# Side-chain edits in a nanobody against an HxlR family regulator

The starting design was a 119-residue nanobody (VHH), modelled with all three CDR loops against a largely helical surface of an HxlR family transcriptional regulator from Cyanophyceae. All structures and binding effects here are computed estimates that experiments would have to confirm.

Target sequence: MVPNNEQIILGADCPMRQMLDLLGDKWTPPVLYLLSSGTKRYTDFQRQIPGISKKMLTQTLRRLESAGVVNRTVYPIVPPKVEYNLTPFGEKLIEPIAGLAEWAWQHQEELKLVSERQQMSLSSQKLKL

Starting nanobody: EVQLVESGGGLVQPGGSLTLSCAASGFRIRYHYAAWYRQAPGKKRELVAGIFFSGTTNYMDSVKGRFTISRDNAKNSVYLQMNSLRAEDTAVYYCATRNLFNSREEGVWGQGTLVTVSS

Co-folded model of the target and the binder:
């Protein structure tokens, strides 16, 4: 629930900024998406998220665990079995992220133009040098 | 295993109705853009109808008012209700999904179900 206009603090404590910090990196949405269908092992993410490196996946999972979004369970057998699943808070994050993904898909041509404008700007800067 | 299975195709008279079903397994269809495409012999595949996470829908012009796409998240399924069928609707209909969270993943397609509209 959003507080009634009592105190709006702009900066790091702003709920929107806290949400952006929580999302952290571009790999958070696909990791959370996979977990929305149940418990996963590390190799499940590697196989199903094209382009993710082991370093990036490890960093993303560690950050989400420390944020209370993802549970990591280690079974002390040989070899060790490690599983990941969403916390109740993590489950709540799926819907807002899905909404953003839908918006991005609906506006994908405009987003493509954003990349093109940025590339043309960088090229123009290089020509002036 | 990620899979889409279509059913409900068949032979129907002009003006008739059919309901196509698409059952998804191995993933939650709720978080996908789900769509029906069709392909008639000698023609390129075309988008018929689609449904987003929000429930927002889109339709090709020639089927608006006649076809309705819907999703049942509990059954992990997408449906296409086709009413007032015409001969031009004859095609193989494919269910397809796209994972909006990872645009590099190829979409998931069913094997298709044939709809034939003829008297």
């Amino acid at each position: 629930m959003v507080p009634n206009n009592e105190q709006i603090i702009l900066g790091a404590d702003c709920p929107m900024r806290q949400m952006l910090d929580l999302l952290g990196d571009k790999w958070t949405p696909p990791v959370l998406y996979l977990l929305s269908s149940g418990t996963k092992r590390y190799t499940d993410f590697q196989r199903q998220i094209p382009g993710i490196s082991k370093k990036m996946l490890t960093q993303t999972l560690r950050r989400l665990e420390s944020a209370g979004v993802v549970n990591r369970t280690v079974y002390p057998i040989v070899p060790p079995k490690v599983e990941y699943n969403l916390t109740p808070f993590g489950e709540k994050l799926i819907e807002p992220i899905a909404g953003l993904a839908e918006w991005a898909w609906q506006h994908q041509e405009e987003l493509k133009l954003v990349s093109e404008r940025q590339q043309m700007s960088l090229s123009s800067q290089k020509l002036k040098l | 295993e990620v899979q889409l299975v279509e059913s409900g195709g068949g032979l129907v008279q002009p003006g008739g109705s059919l309901t196509l079903s698409c059952a998804a397994s191995g993933f939650r269809i709720r978080y996908h853009y789900a769509a029906w495409y069709r392909q008639a012999p000698g023609k390129k595949r075309e988008l018929v109808a689609g449904i987003f996470f929000s429930g927002t829908t889109n339709y090709m012009d020639s089927v608006k008012g006649r076809f309705t796409i819907s999703r049942d998240n509990a059954k992990n399924s997408v449906y296409l209700q086709m009413n007032s069928l015409r001969a031009e609707d004859t095609a193989v209909y494919y269910c397809a999904t796209r994972n909006l969270f990872n645009s590099r993943e190829e979409g998931v397609w069913g094997q298709g179900t044939l709809v034939t509209v003829s008297s």

Numbering runs sequentially along each chain, without an antibody scheme. In CDR1, binder Y31 lay against target Y33, S36, I94 and A98. In CDR2, F52 and F53 rested along the target helix between E95 and Q106. CDR3 placed L100 against target A101, E102 and W105, and F101 against target P29, Y33, I97 and A98.

## Trial 1: S54H

S54H, in CDR2, was expected to reduce affinity. The serine had hydrogen-bonded to target E102 through both backbone and hydroxyl. The variant could not be placed reliably, but a bulky imidazole plausibly could not reproduce that close arrangement around a carboxylate. The start remained the current lead.

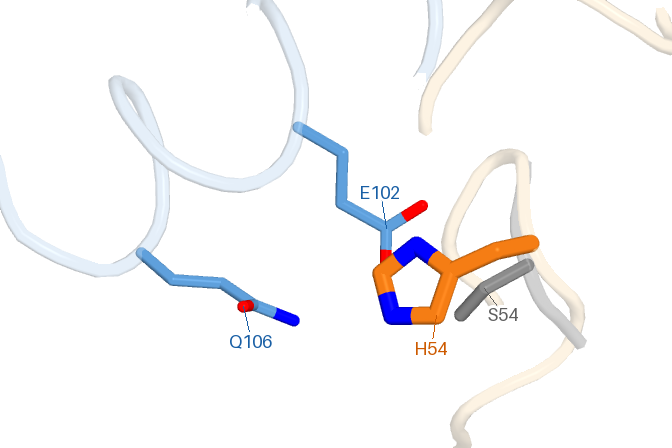
S54H laid onto the earlier pose near target E102 and Q106, with the old side chain gray, the new one orange and target residues blue. Throughout, dashed lines are the polar contacts of just the one model drawn; a bond that most other predictions lack is treated as absent in the text.

## Trial 2: Y31N/F53I/N99D

Predicted affinity fell with Y31N/F53I/N99D. The edits removed two aromatic rings flanking target A98 and put a charge where binder N99 had touched target Y33. Lost nonpolar coverage was a reasonable explanation, though the pose was uncertain and no single edit could be blamed.

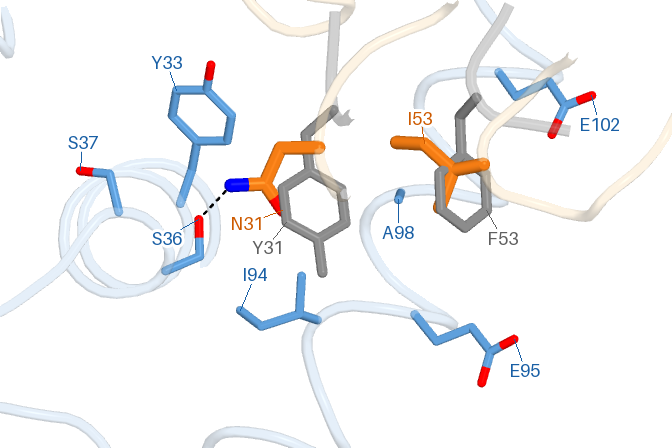
Y31N and F53I with target Y33, I94, E95 and A98.

## Trial 3: F52N/F53M/F101T

F52N/F53M/F101T was also expected to reduce affinity. Both CDR2 rings on the target helix were gone, and a small, polar threonine replaced the ring against target P29, Y33 and I97. No dependable pose emerged, perhaps because too little hydrophobic surface remained to seat the loops.

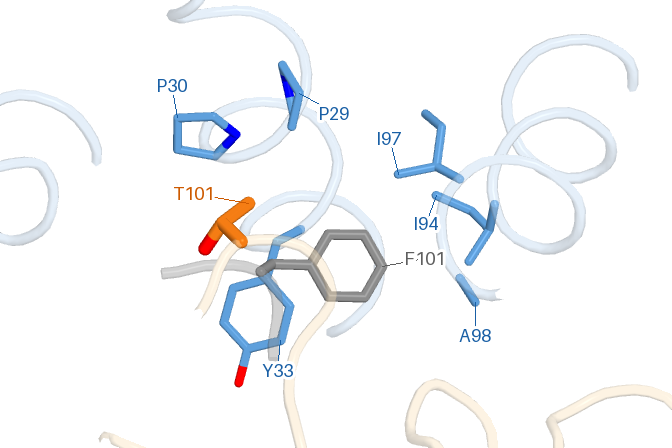
F101T among target P29, P30, Y33 and I97.

## Trial 4: F52I/N99G/L100R

With F52I/N99G/L100R, modelled binding again weakened. Binder F52 and L100 had both touched target E102 and W105, while N99 met target Y33. Arginine could in principle pair with E102, but its charge may have suited the nonpolar surroundings poorly. The geometry was too uncertain to check.

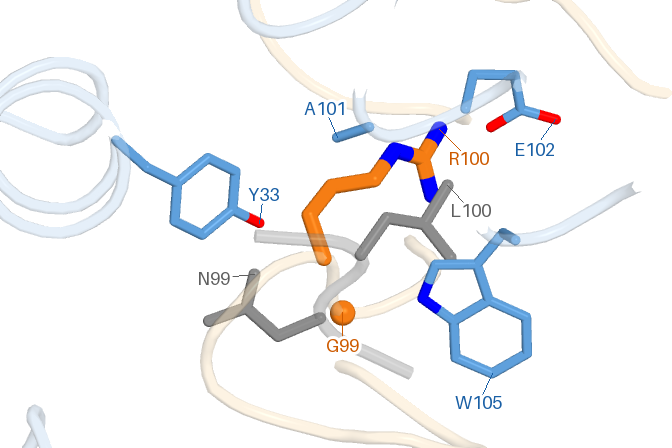
L100R and N99G beside target Y33, A101, E102 and W105.

## Trial 5: N102P

N102P, in CDR3, was expected to enhance affinity, and this variant became the current lead. The asparagine had only grazed target Q48 and P50, whereas proline settled against P50. Its ring offered nonpolar surface and may also have stiffened the loop in a useful shape.

Elsewhere, binder F27 reached target S37, F101 reached target P30, and the L100 backbone hydrogen-bonded to target W105. In exchange, binder R28 and H32 lost hydrogen bonds to target S36 and Y33, respectively, and N99 eased off Y33.

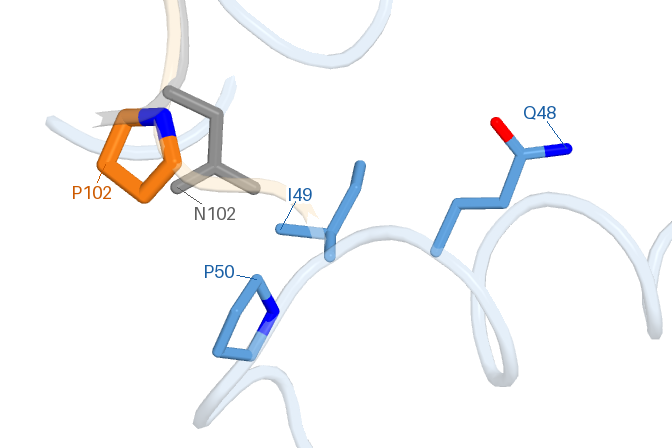
N102P next to target Q48, I49 and P50.

## Trial 6: R28H/P102V/E105Y

Against the new lead, R28H/P102V/E105Y was expected to reduce affinity. Valine still covered target P50 and added I49, but two salt bridges disappeared: binder R28 to target E91, and binder E105 to target R47. Binder S103 and R104 also lost hydrogen bonds to the target Q48 backbone. The extra packing apparently could not repay these polar losses.

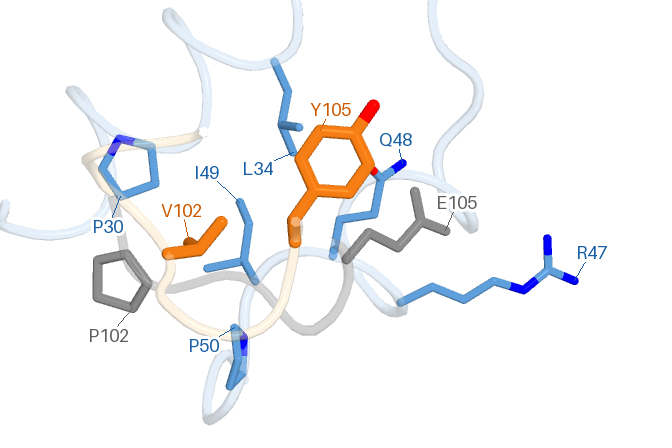
P102V and E105Y with target R47, Q48, I49 and P50.

## Trial 7: F52K/N99Y/F101W

F52K/N99Y/F101W brought a large drop in predicted affinity. Binder F101 had nestled among target P29, P30, Y33, I97 and A101, with N99 close to Y33. Enlarging both may have crowded that patch, while lysine removed the ring beside target E102. Without a trustworthy pose, the cause stayed open.

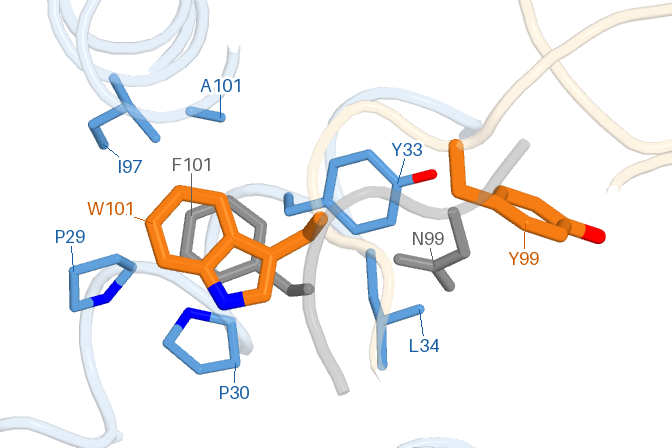
F101W and N99Y near target P29, Y33, L34 and I97.

## Trial 8: R28V/L100F/F101Y

The combination R28V/L100F/F101Y was expected to reduce affinity. Valine could not keep the salt bridge to target E91. Binder F100 still touched target A101 and W105 but lacked the backbone hydrogen bond to W105, and binder Y101 no longer reached target A101. Any of these losses could have contributed.

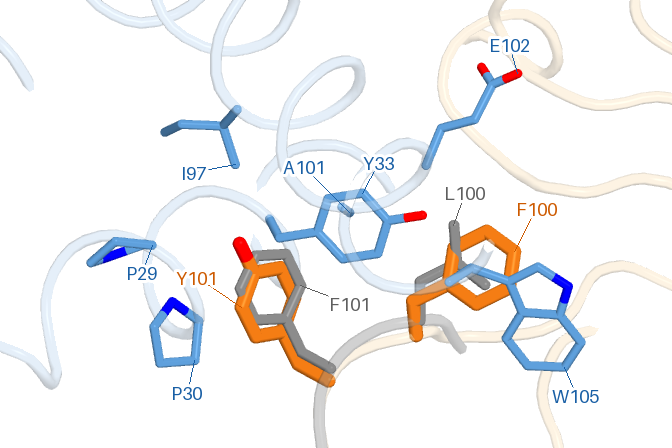
F101Y and L100F with target P29, Y33, A101 and W105.

## Trial 9: R28T

R28T left expected affinity about the same, and the current lead stayed. Threonine made no lasting target contact, so the salt bridge to target E91 seemed to be worth little by itself. Ion pairs often gain little overall, because both partners give up favorable contact with water.

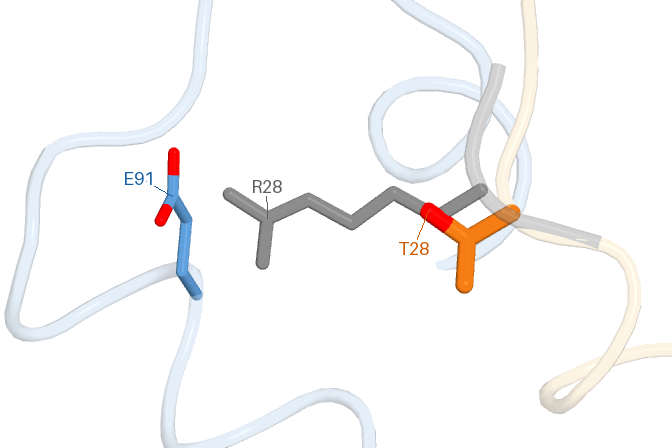
R28T and target E91.

## Trial 10: N99L

N99L made no appreciable difference to predicted affinity and was not kept. Leucine leaned on target Y33 and L34, which asparagine had only skimmed, and CDR2 gained some packing. However, binder H32 left target Y33, P102 left target P50, and L100 lost its backbone hydrogen bond to target W105. Gains and losses may have cancelled.

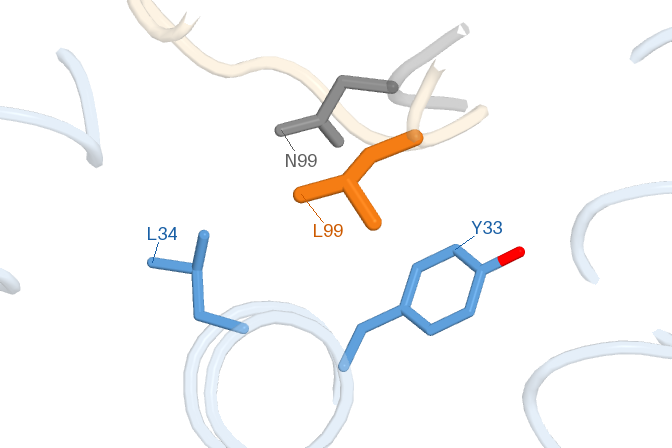
N99L beside target Y33 and L34.

## Trial 11: Y31L

Y31L, in CDR1, was expected to enhance affinity and joined N102P in the current lead. In the preceding lead, the tyrosine had rested only on target I94, while leucine touched both I94 and Y33. Binder R28 regained its hydrogen bond to the target S36 backbone, and H32 its bond to target Y33. Although some packing was lost elsewhere, the smaller side chain may have let this version of CDR1 sit better.

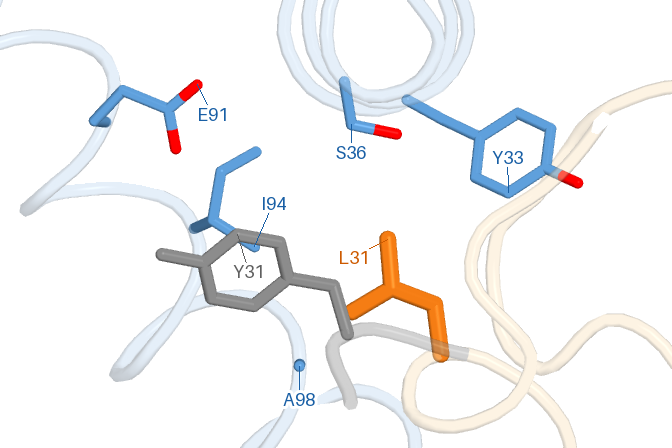
Y31L with target Y33, S36 and I94.

## Trial 12: R28T

Repeated on the new lead, R28T was expected to reduce affinity. Here arginine had touched target S36 and hydrogen-bonded to its backbone, besides pairing with target E91. Threonine kept none of this, and binder F53 lost its backbone hydrogen bond to target E102. The same edit probably cost more than in trial 9 because the arginine was now doing more.

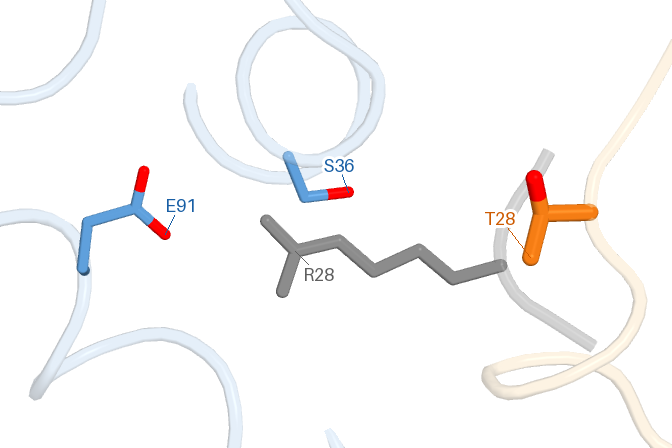
R28T near target S36 and E91.

## Trial 13: N99G

On its own, N99G lowered predicted affinity. Glycine gave up most of the asparagine's contact with target Y33. The backbones of binder L31 and L100 gained hydrogen bonds to that tyrosine, but L31 lost its packing there, as did F52 on target Q106 and L100 on target E102. In this background, the trade appeared unfavorable.

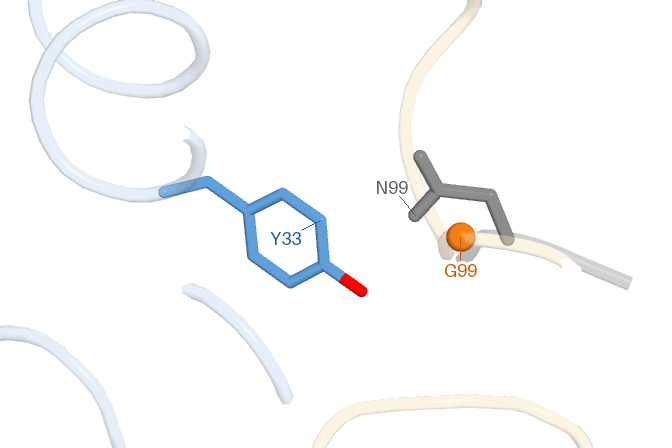
N99G beside target Y33.

## Trial 14: F101L

F101L was expected to reduce affinity sharply. Leucine kept target P29 and Y33 and picked up target A101, but no longer reached I97 or A98. The pose shifted, with binder R28 leaving target S36 and L31 leaving target Y33. Being hydrophobic was apparently not enough, and the site seemed to need the reach and flat face of a phenyl ring.

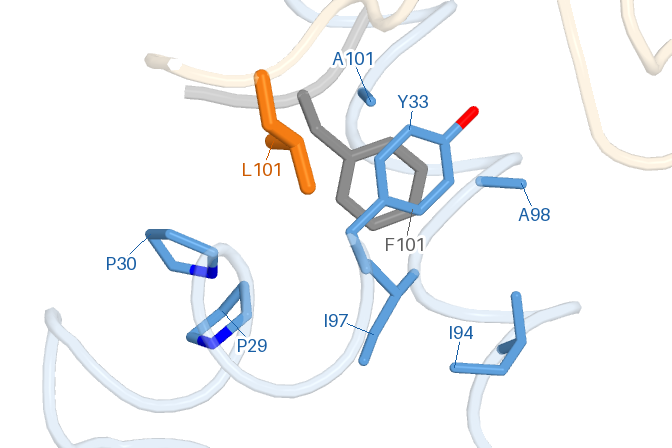
F101L among target P29, Y33, I97, A98 and A101.

## Trial 15: N99H

Weaker binding was predicted for N99H. Histidine still lay against target Y33, and the backbone hydrogen bonds seen with glycine appeared again. However, binder L31 lost its packing on Y33, H32 lost its hydrogen bond to it, and R28 lost packing on target S36. This suggested that CDR1 and CDR3 influenced each other around the tyrosine.

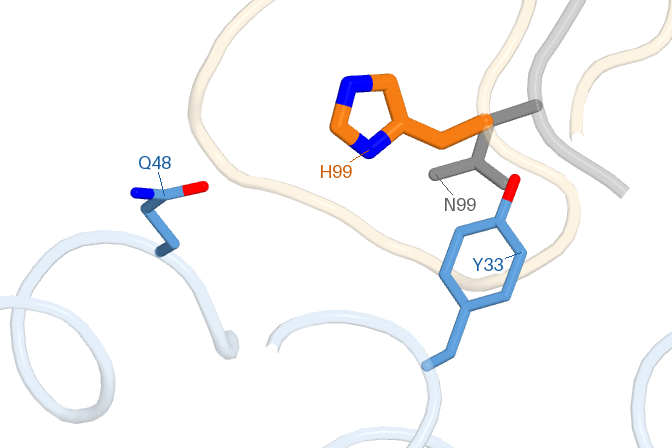
N99H with target Y33 and Q48.

## Trial 16: R104G

R104G, in CDR3, was expected to reduce affinity. The contacts did not explain this, since arginine had merely brushed target R47 and Q48, and glycine hardly reached target P50. Glycine's backbone freedom may have made the loop costlier to order.

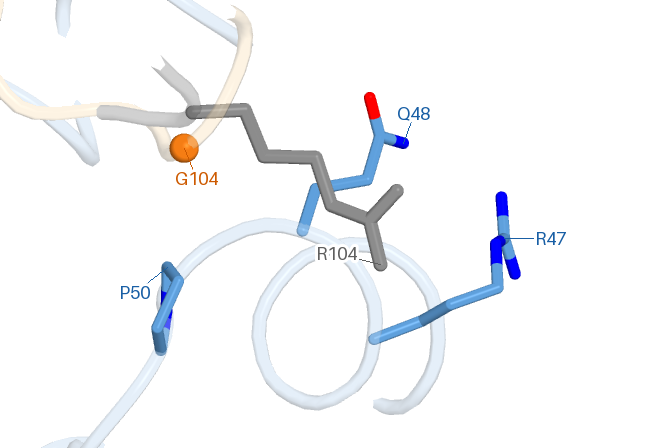
R104G near target R47, Q48 and P50.

## Trial 17: L31Y/H32L/N99G

L31Y/H32L/N99G was expected to enhance affinity greatly, and all three edits entered the current lead. The restored binder Y31 spread over target I94, E95 and A98 and hydrogen-bonded to target Y33 through its backbone. L32 replaced histidine's hydrogen bond to Y33 with nonpolar contact, while G99 scarcely met the ring. Binder R28 gained a backbone hydrogen bond with target S37, although R30 lost its salt bridge to target E95.

N99G alone had been unfavorable, and L31Y undid an earlier gain, so context seemed to matter. Perhaps leucine and glycine together accommodated target Y33 better, but H32L was never tried alone and could not be given sole credit.

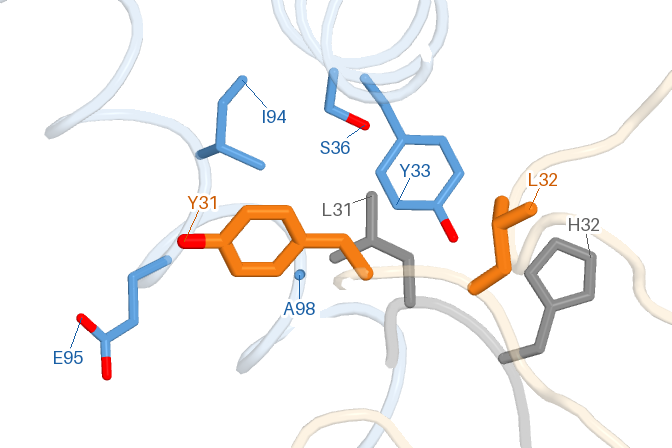
L31Y and H32L with target Y33, I94, E95 and A98.

## Trial 18: E105Q

E105Q was expected to reduce affinity and was not kept. The glutamate had lain against target R47 and Q48 and formed a salt bridge with R47, whereas glutamine made only glancing contact. Because the two side chains are similar in size, the negative charge was probably what mattered.

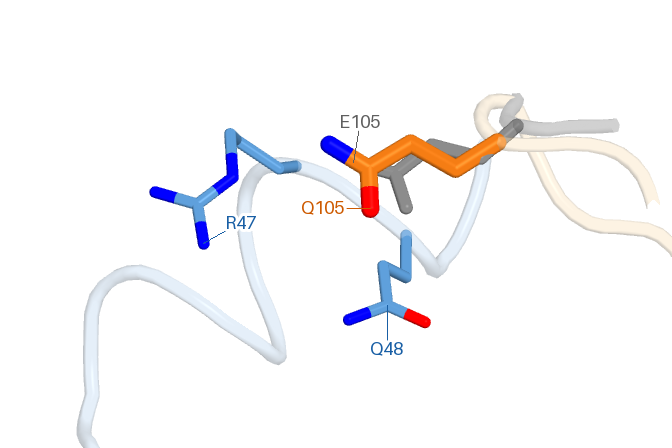
E105Q beside target R47 and Q48.

## The best design and what this target wants

The best design came from trial 17. It differed from the start by H32L/N99G/N102P and was predicted to bind far better, with a confidently modelled interface.

Final nanobody: EVQLVESGGGLVQPGGSLTLSCAASGFRIRYLYAAWYRQAPGKKRELVAGIFFSGTTNYMDSVKGRFTISRDNAKNSVYLQMNSLRAEDTAVYYCATRGLFPSREEGVWGQGTLVTVSS

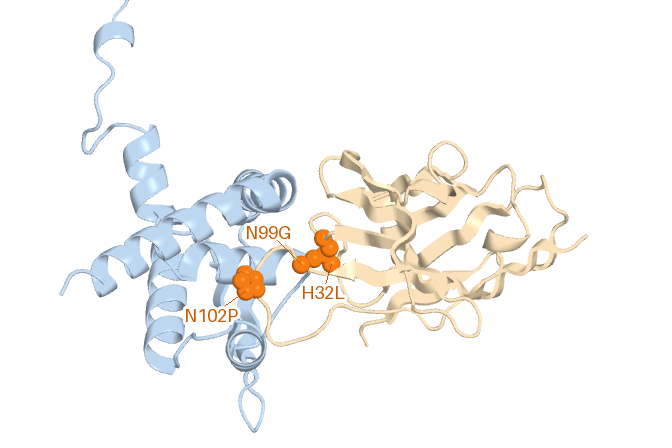
The whole final complex, with the target pale blue, the binder pale orange and side chains that differ from the start as orange spheres.

The predictions favored a hydrophobic center around target Y33 and the neighboring helix. Phenylalanine at binder position 101 had the clearest support, while F52, F53 and L100 supplied further packing but were only changed in combinations. Binder positions 31, 32 and 99 did best as a set of tyrosine, leucine and glycine, and proline at 102 suited target P50.

Around that center, the predictions favored specific polar partners: a small hydroxyl at binder 54 for target E102, an acid at binder 105 for target R47, and arginine at binder 28 where it could reach the target S36 backbone as well as E91. They argued against shrinking binder F101, stripping several aromatics at once, placing histidine at 54 or 99, neutralizing E105, or introducing glycine at 104 or, without the accompanying CDR1 edits, at 99.